# Editing a minibinder against a Clostridia amino acid-binding protein

The starting design is an 87-residue minibinder that lays its first strand alongside a strand of its target, an amino acid-binding protein from Clostridia. All structures and binding outcomes here are computed predictions, not laboratory measurements.

Target sequence: MNIKVLKDRYSICRLESEDMVPLWVDTKNFISITRTEDELSIVCIDKNIPNEIKSEKGWRVLKVEGPLDFSLIGILSEISGILAKEKISIFVVSTFDTDYILVKEENFEKSIKVLSDNNINII

Starting binder: GEYVSVYHFTREYDEDDGSSTVSITLAAKKDENGEYEPQTLKASIPAGTDILEVEFPESGTKLTFDKDKTSIDEIFDKLFEEAKKQQ

In silico complex, binder last:
């Protein structure tokens, strides 16, 4: 199992469910937009985000890579379990093909070390 | 009342060839006529383009959008309209 570290910094933004997706949102890099009845949640590169936007800045993104299919059970559970033992909070974005695991910048080096110590290859 | 579309959209950029893999899930759209059943769509942005290509897997229906000329909100309005026709 390989984990690729995305080079950029990311923010998790919370907008109102009825808001339009703002023009300042970068849509050319990794992005996750989730609209529910309760909120519009946007994970985007940490660029051009107005200061008044309710957001959590300073996230690093860990992409799970390798041959994956939906029949593979426990991959996310394994990674989250390793990080949870170290009390590292995560935010998860799941796509059709894989999972993206976000960790705060202050926990990044510890996250990489503990994942490596558990035989997960960091690339 | 106000109508709210429930969806999930992600884009993964491929640094090797410049293309993007896109994941789209349409969960529900509230309007005066009700909600739609959730579905996951196949999507991509071909390398060197700003064109979002979307396919509805069951019907094989394909839609394209110029991402620089069509807002995310407009794209999802059209996707929900198409999903309604197919359900």
């Amino acid at each position: 199992m390989n984990i690729k570290v995305l080079k950029d910094r990311y923010s998790i933004c919370r907008l109102e469910s009825e808001d339009m997706v703002p023009l300042w949102v970068d849509t050319k890099n990794f992005i996750s937009i989730t609209r529910t009845e309760d909120e519009l949640s946007i994970v985007c590169i940490d660029k051009n985000i107005p200061n008044e936007i309710k957001s959590e800045k300073g996230w690093r993104v860990l992409k799970v890579e390798g041959p994956l299919d939906f029949s593979l059970i426990g991959i996310l559970s394994e990674i989250s379990g390793i990080l949870a033992k170290e009390k590292i909070s995560i935010f998860v974005v799941s796509t059709f093909d894989t999972d993206y695991i976000l960790v705060k910048e202050e926990n990044f080096e510890k996250s990489i070390k503990v994942l490596s110590d558990n035989n997960i290859n960091i690339i | 009342g106000e109508y709210v579309s429930v969806y999930h959209f992600t884009r993964e950029y491929d640094e090797d060839d410049g293309s993007s893999t896109v994941s789209i899930t349409l969960a529900a759209k509230k309007d005066e006529n009700g909600e739609y059943e959730p579905q996951t769509l196949k999507a991509s942005i071909p390398a060197g383009t700003d064109i979002l290509e979307v396919e509805f897997p069951e019907s094989g229906t394909k839609l394209t959008f110029d991402k620089d000329k069509t807002s995310i909100d407009e794209i999802f309005d059209k996707l929900f309209e198409e999903a309604k026709k197919q359900q």

Binder residues Y7, F9 and R11 form backbone hydrogen bonds with target R35, I33 and I31, pairing the strands in opposite directions. From the binder's helix, I72 rests against target V21 and I33, while D73 forms a salt bridge with target R35. Further salt bridges reach target lysines K7, K28 and K63.

Each candidate is built from and compared with the baseline, the best design up to that point.

## F9E

The sequence containing F9E is predicted to bind the target far more loosely. In the baseline, the ring of this first-strand residue lies against target I31 and I33. With glutamate there, the binder cannot be placed reliably. The likely problem is a charge facing hydrophobic side chains that cannot compensate for the water it loses. The edit is dropped.

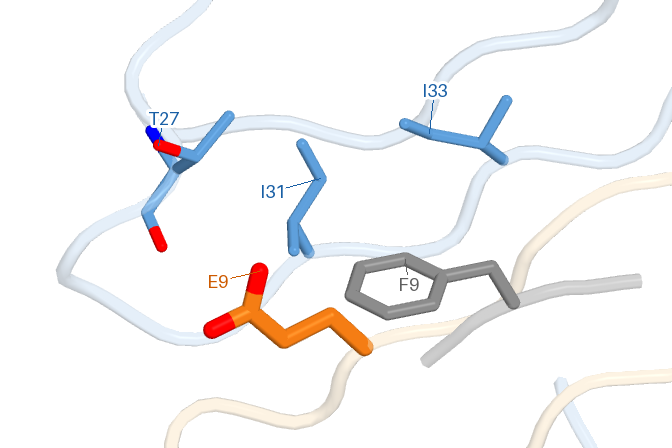
F9E laid onto the earlier design's pose, with the old side chain gray, the new one orange, and target T27, I31 and I33 blue. The close-ups each come from a single predicted structure, whose polar contacts are dashed; the text goes by what most predictions agree on, which may be fewer bonds.

## K67F

Next is K67F, and predicted binding improves. The loop lysine hydrogen bonds to target T27, whereas phenylalanine finds no lasting partner on the target. Elsewhere, binder D73 gains packing against target V21, and binder R11 loses packing against target T27 and K28. These shifts do not clearly explain the gain. K67F joins the baseline.

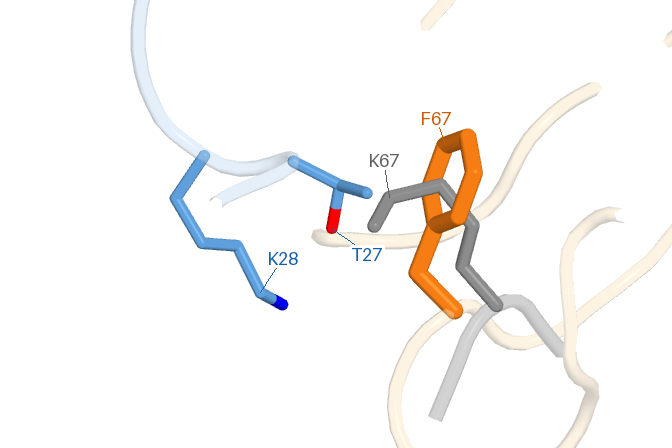
K67F with target T27 and K28.

## D73L

With D73L, affinity for the target is expected to fall sharply. This helix aspartate touches target M20 and V21, hydrogen bonds to the V21 backbone and pairs with target R35. Leucine is similarly branched but can make neither polar interaction, which may be why no dependable bound arrangement emerges. D73 stays.

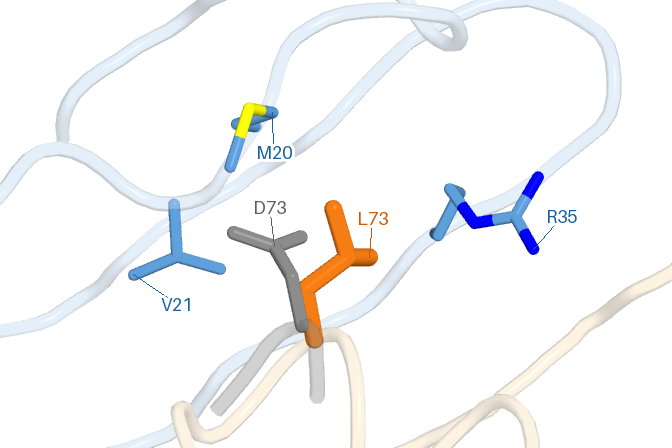
D73L with target M20, V21 and R35.

## F9Q

The strand edit F9Q greatly weakens modelled binding. Glutamine keeps the backbone hydrogen bond to target I33 but loses phenylalanine's packing against it. Other contacts go too: binder E12 and S23 stop packing against target Y100 and T95, respectively, and binder E15 loses its salt bridge to target K7. Even an uncharged polar group seems a poor match for this hydrophobic spot, and F9 is kept.

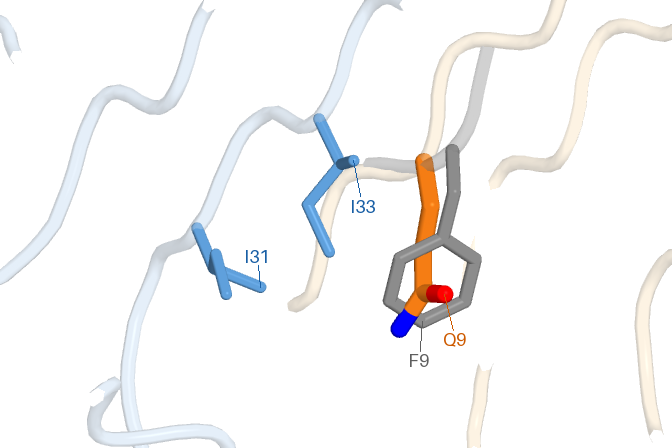
F9Q with target I31 and I33.

## D73W

Bottom line on D73W: much poorer predicted binding. Aspartate's links to target M20, V21 and R35 give way to an uncertain placement of the binder. Tryptophan offers more surface than leucine, but bulk apparently cannot replace a compact, negatively charged hydrogen bond acceptor. The baseline stands.

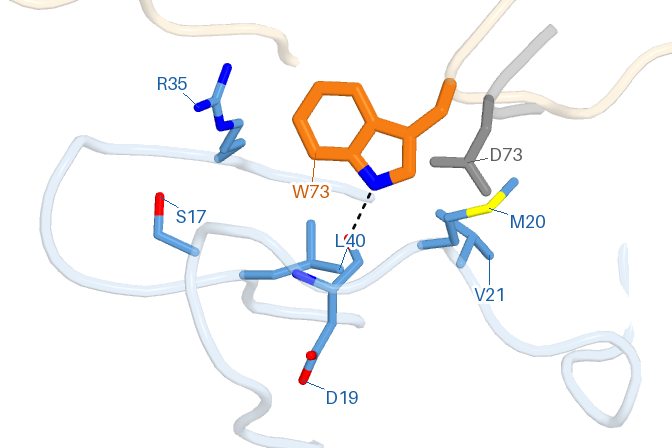
D73W with nearby target residues including M20, V21 and R35.

## V4A/F9I/D68H/I72L

If V4A/F9I/D68H/I72L were made, binding would be expected to suffer badly. Binder position 4, in a loop, has no stable target contact before or after, and I9 keeps both the backbone bond and the packing with target I33. The loop edit D68H removes a salt bridge to target K28. On the helix, L72 touches target V21 but no longer I33, and D73 loses its packing against target V21.

Several losses may add up, but no single edit can be blamed. None is kept.

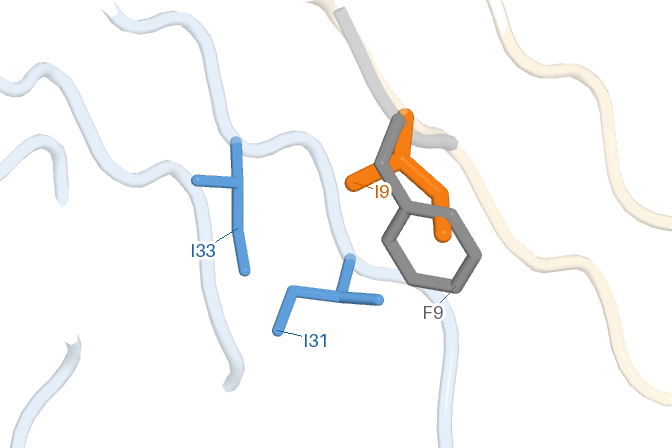
F9I with target I31 and I33.

## F9W/T10M/E15Q/D73K

The candidate carrying F9W/T10M/E15Q/D73K is computed to bind much more loosely. In the baseline, binder F9 meets target I33, T10 meets target T95, and E15 and D73 pair with target K7 and R35. The edited complex is too uncertain to read contacts from. Lysine at 73 could repel target R35, and the larger strand residues could crowd the interface, but these effects cannot be separated. The set is discarded.

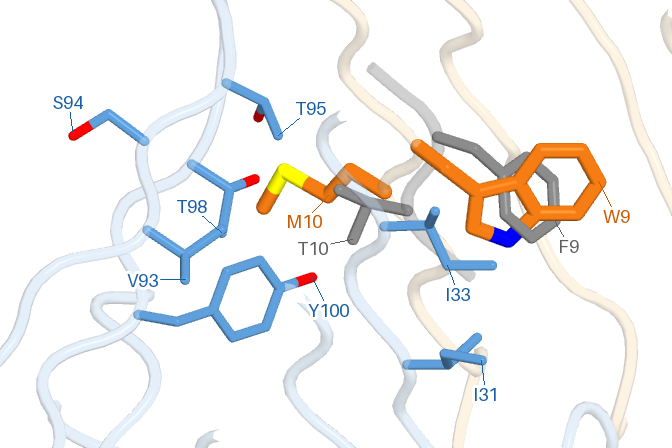
T10M and F9W laid onto the earlier design's pose, with target residues including I31, I33, T95 and Y100.

## D68E

For D68E, the prediction is that binding holds about level. Both aspartate and glutamate form a salt bridge from this binder loop to target K28, whose flexible side chain can probably accommodate the extra length. With no clear gain, the baseline keeps D68.

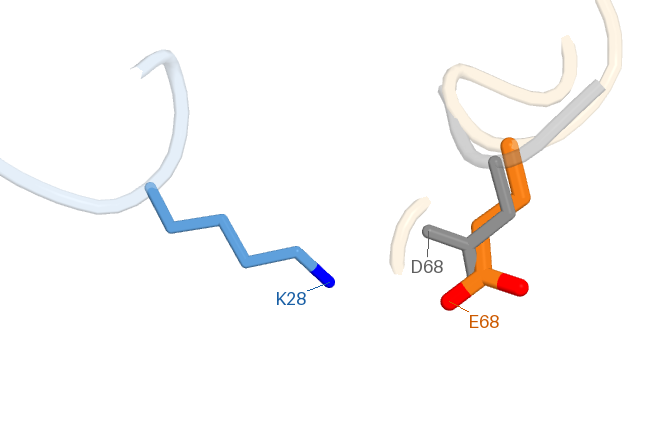
D68E with target K28.

## R11P

With R11P in place, predicted affinity drops steeply. Binder R11 hydrogen bonds to the backbone of target T27 and pairs backbone to backbone with target I31. The proline version has no well-defined position on the target. Proline lacks a backbone NH and restricts the chain's shape, so it probably disrupts the strand pairing. R11 remains.

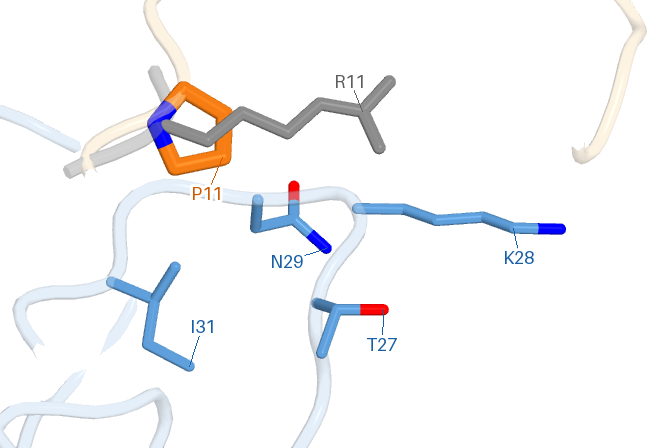
R11P with target T27, K28, N29 and I31.

## S5G

The loop edit S5G strengthens predicted binding. Serine and glycine both only graze target R35, but the neighboring binder residue V6 now packs against that arginine. Glycine allows a wider range of backbone angles, which may let the start of the strand settle against the target. S5G is carried forward alongside K67F.

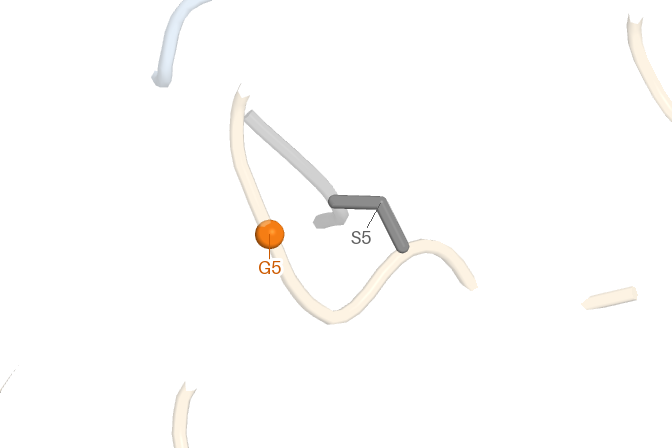
S5G, with no target residue close enough to draw.

## T10Y

The verdict on T10Y: far poorer computed binding. The small strand threonine sits against target S32 and T95. Tyrosine keeps T95, gives up S32 and reaches target F30 and Y100, hydrogen bonding to the latter. Binder K30 gains a salt bridge to target E37, while binder S23 loses its packing with target T95.

The new contacts alone do not explain the result, though the large ring may strain the fit between the strands. T10 is retained.

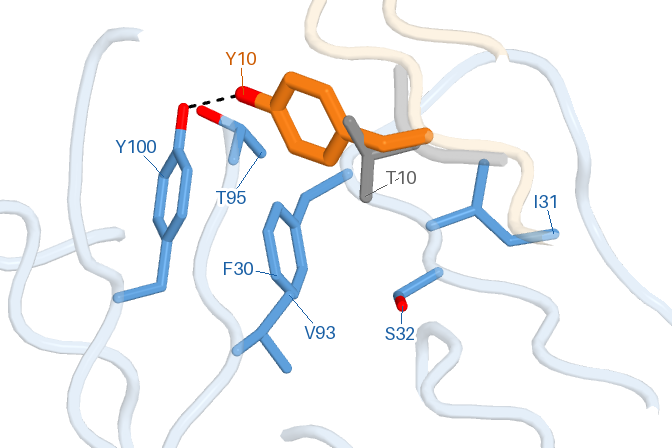
T10Y with target residues including F30, S32, T95 and Y100.

## H8N

If H8N were made, binding would be expected to stay much the same. This strand histidine hydrogen bonds to target T34 and the backbone of target S94. Asparagine keeps the T34 bond and trades S94 for target S32 and the I33 backbone. Binder T10 also gains a hydrogen bond to target S32. The two polar networks appear roughly equivalent, and the baseline is unchanged.

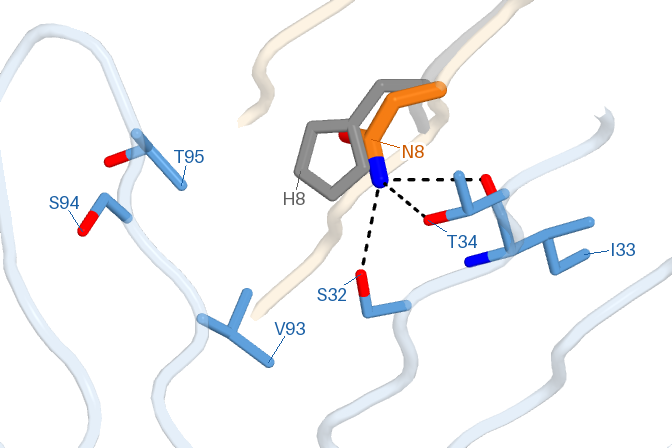
H8N with target S32, I33, T34, V93, S94 and T95.

## E81A

The sequence containing E81A is predicted to bind about as tightly as the baseline. Neither glutamate nor alanine at this helix position makes a persistent target contact, and both suit a helix, so the interface probably feels little difference. The edit is not adopted.

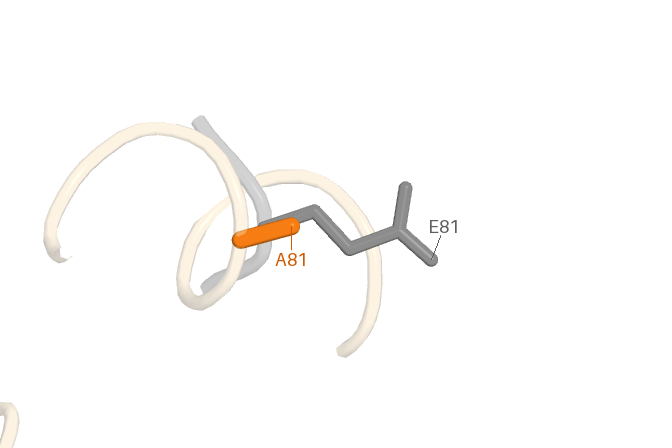
E81A, with no target residue near enough to show.

## H8N/T21E/D50N/F67M

Turning to H8N/T21E/D50N/F67M, modelled binding improves. Binder N8 again hydrogen bonds to target S32, T34 and the I33 backbone. On the second strand, where T21 has no regular partner, E21 forms a salt bridge with target K63. In the loops, D50N reduces packing and a salt bridge with target K28 to a glancing touch, and M67 just brushes target T27, where F67 has no lasting contact. Binder T10 gains a hydrogen bond to target S32, and binder Y13 now leans on target N29.

Since H8N alone changes little, the new salt bridge is a plausible contributor, but no candidate isolates it. All four edits enter the baseline.

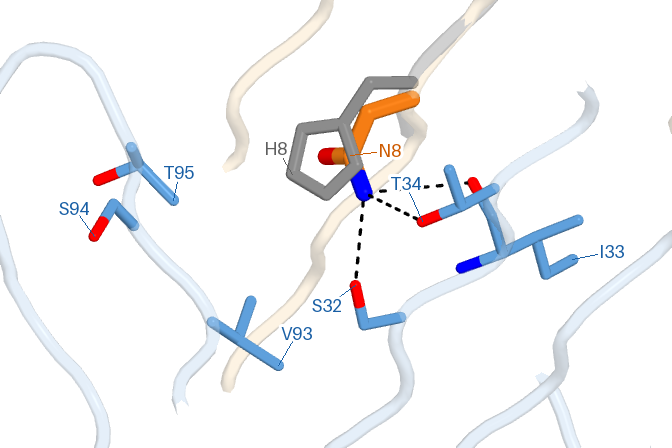
H8N from the combined edit, with target residues including S32, I33 and T34.

## E15Q/Y36R/M67E/D73Y

Given E15Q/Y36R/M67E/D73Y, affinity is expected to decrease greatly. In the binder's loops, Q15 loses target K7 and only skims target N29, R36 replaces a hydrogen bond and packing with a salt bridge to target E37, and E67 swaps a faint touch on target T27 for a salt bridge with K28. On the helix, Y73 keeps target M20 but loses V21 and R35.

Binder K30 also takes over from K29 in pairing with target E37, binder N8 loses its bond to the target I33 backbone, and binder Y13 leaves target N29. The result fits the other replacements of D73, although the accompanying edits may share the blame. All are dropped.

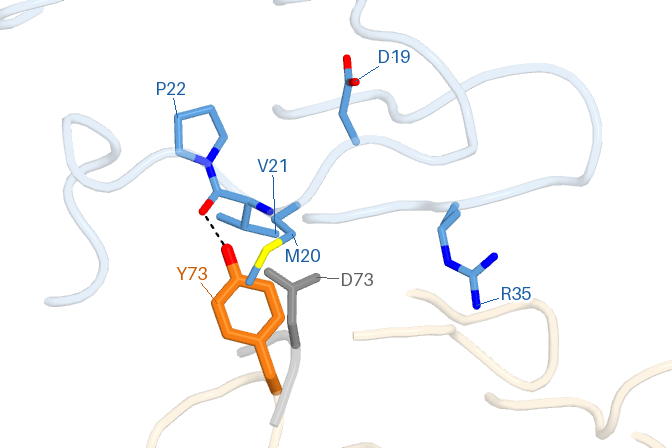
D73Y with target D19, M20, V21, P22 and R35.

## G18D

The second-strand edit G18D leaves predicted binding essentially as it is. Neither residue engages the target consistently, so the added charge presumably has no close target partner to attract or repel. The baseline keeps glycine.

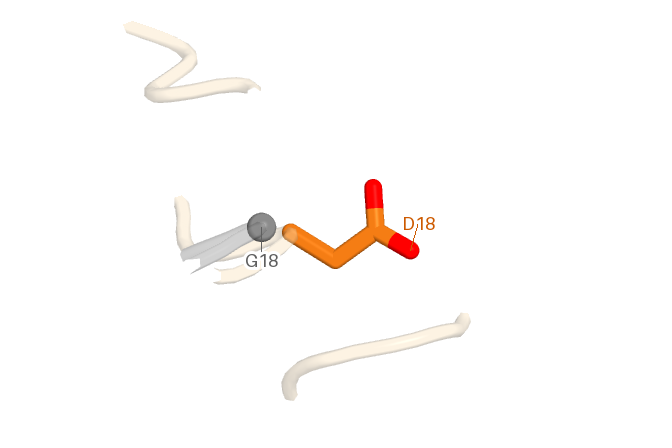
G18D, with no target residue within drawing range.

## E81A on the updated baseline

Bottom line on E81A in this background: computed binding is largely unaffected. The helix position again lacks a stable target contact with either side chain, suggesting that its charge matters little to the interface. E81 stays.

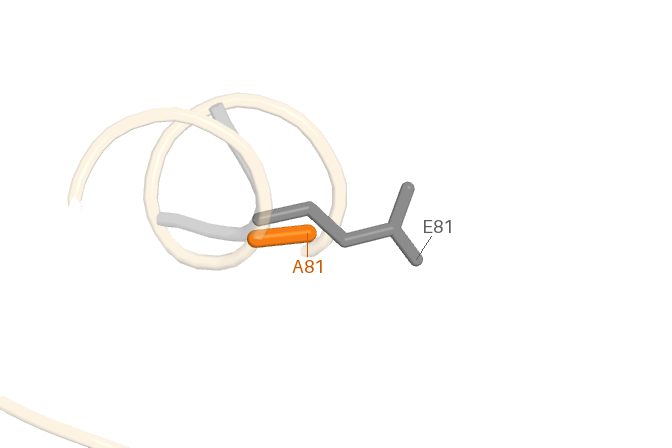
E81A, with no target residue close enough to appear.

## What the target wants from a binder

The best design overall carries S5G/H8N/T21E/D50N/K67M relative to the start. It is predicted to bind far better than the starting design, and its interface is modelled with confidence.

Final binder: GEYVGVYNFTREYDEDDGSSEVSITLAAKKDENGEYEPQTLKASIPAGTNILEVEFPESGTKLTFDMDKTSIDEIFDKLFEEAKKQQ

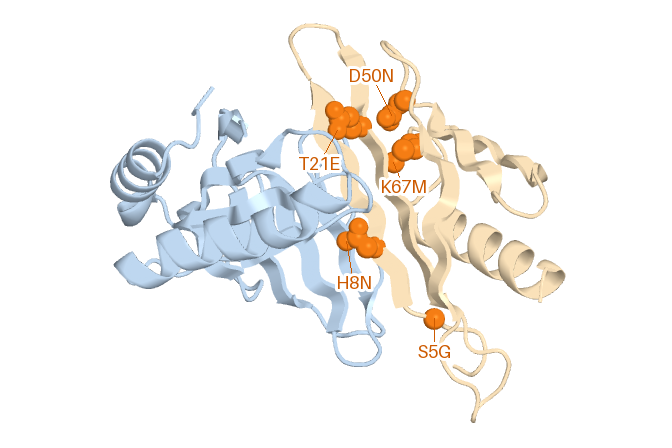
The whole final complex, with the target pale blue, the binder pale orange and side chains that differ from the start as orange spheres.

The predictions favor an unbroken binder strand from Y7 to R11, paired with target I31 to R35. Position 9 does best with phenylalanine against target I31 and I33, and position 10 with a small threonine beside target S32 and T95. Position 8 accepts either histidine or asparagine as a hydrogen bonding partner for target T34. On the helix, the favored arrangement keeps hydrophobic I72 against target V21 and I33, and aspartate at 73 linking target R35 and the V21 backbone.

Around this core, the preferred design meets target lysines K4, K7 and K63 with glutamates at binder positions 12, 15 and 21. Loop positions with little direct contact matter too: glycine is favored over serine at 5, and phenylalanine over lysine at 67, where methionine also serves in combination with other edits.

The predictions argue against polar or charged residues at 9, a bulky ring at 10, proline at 11 and giving up the aspartate at 73. They also caution against judging an edit by its new contacts, since extra salt bridges around the rim can accompany much weaker predicted binding when the core is disturbed.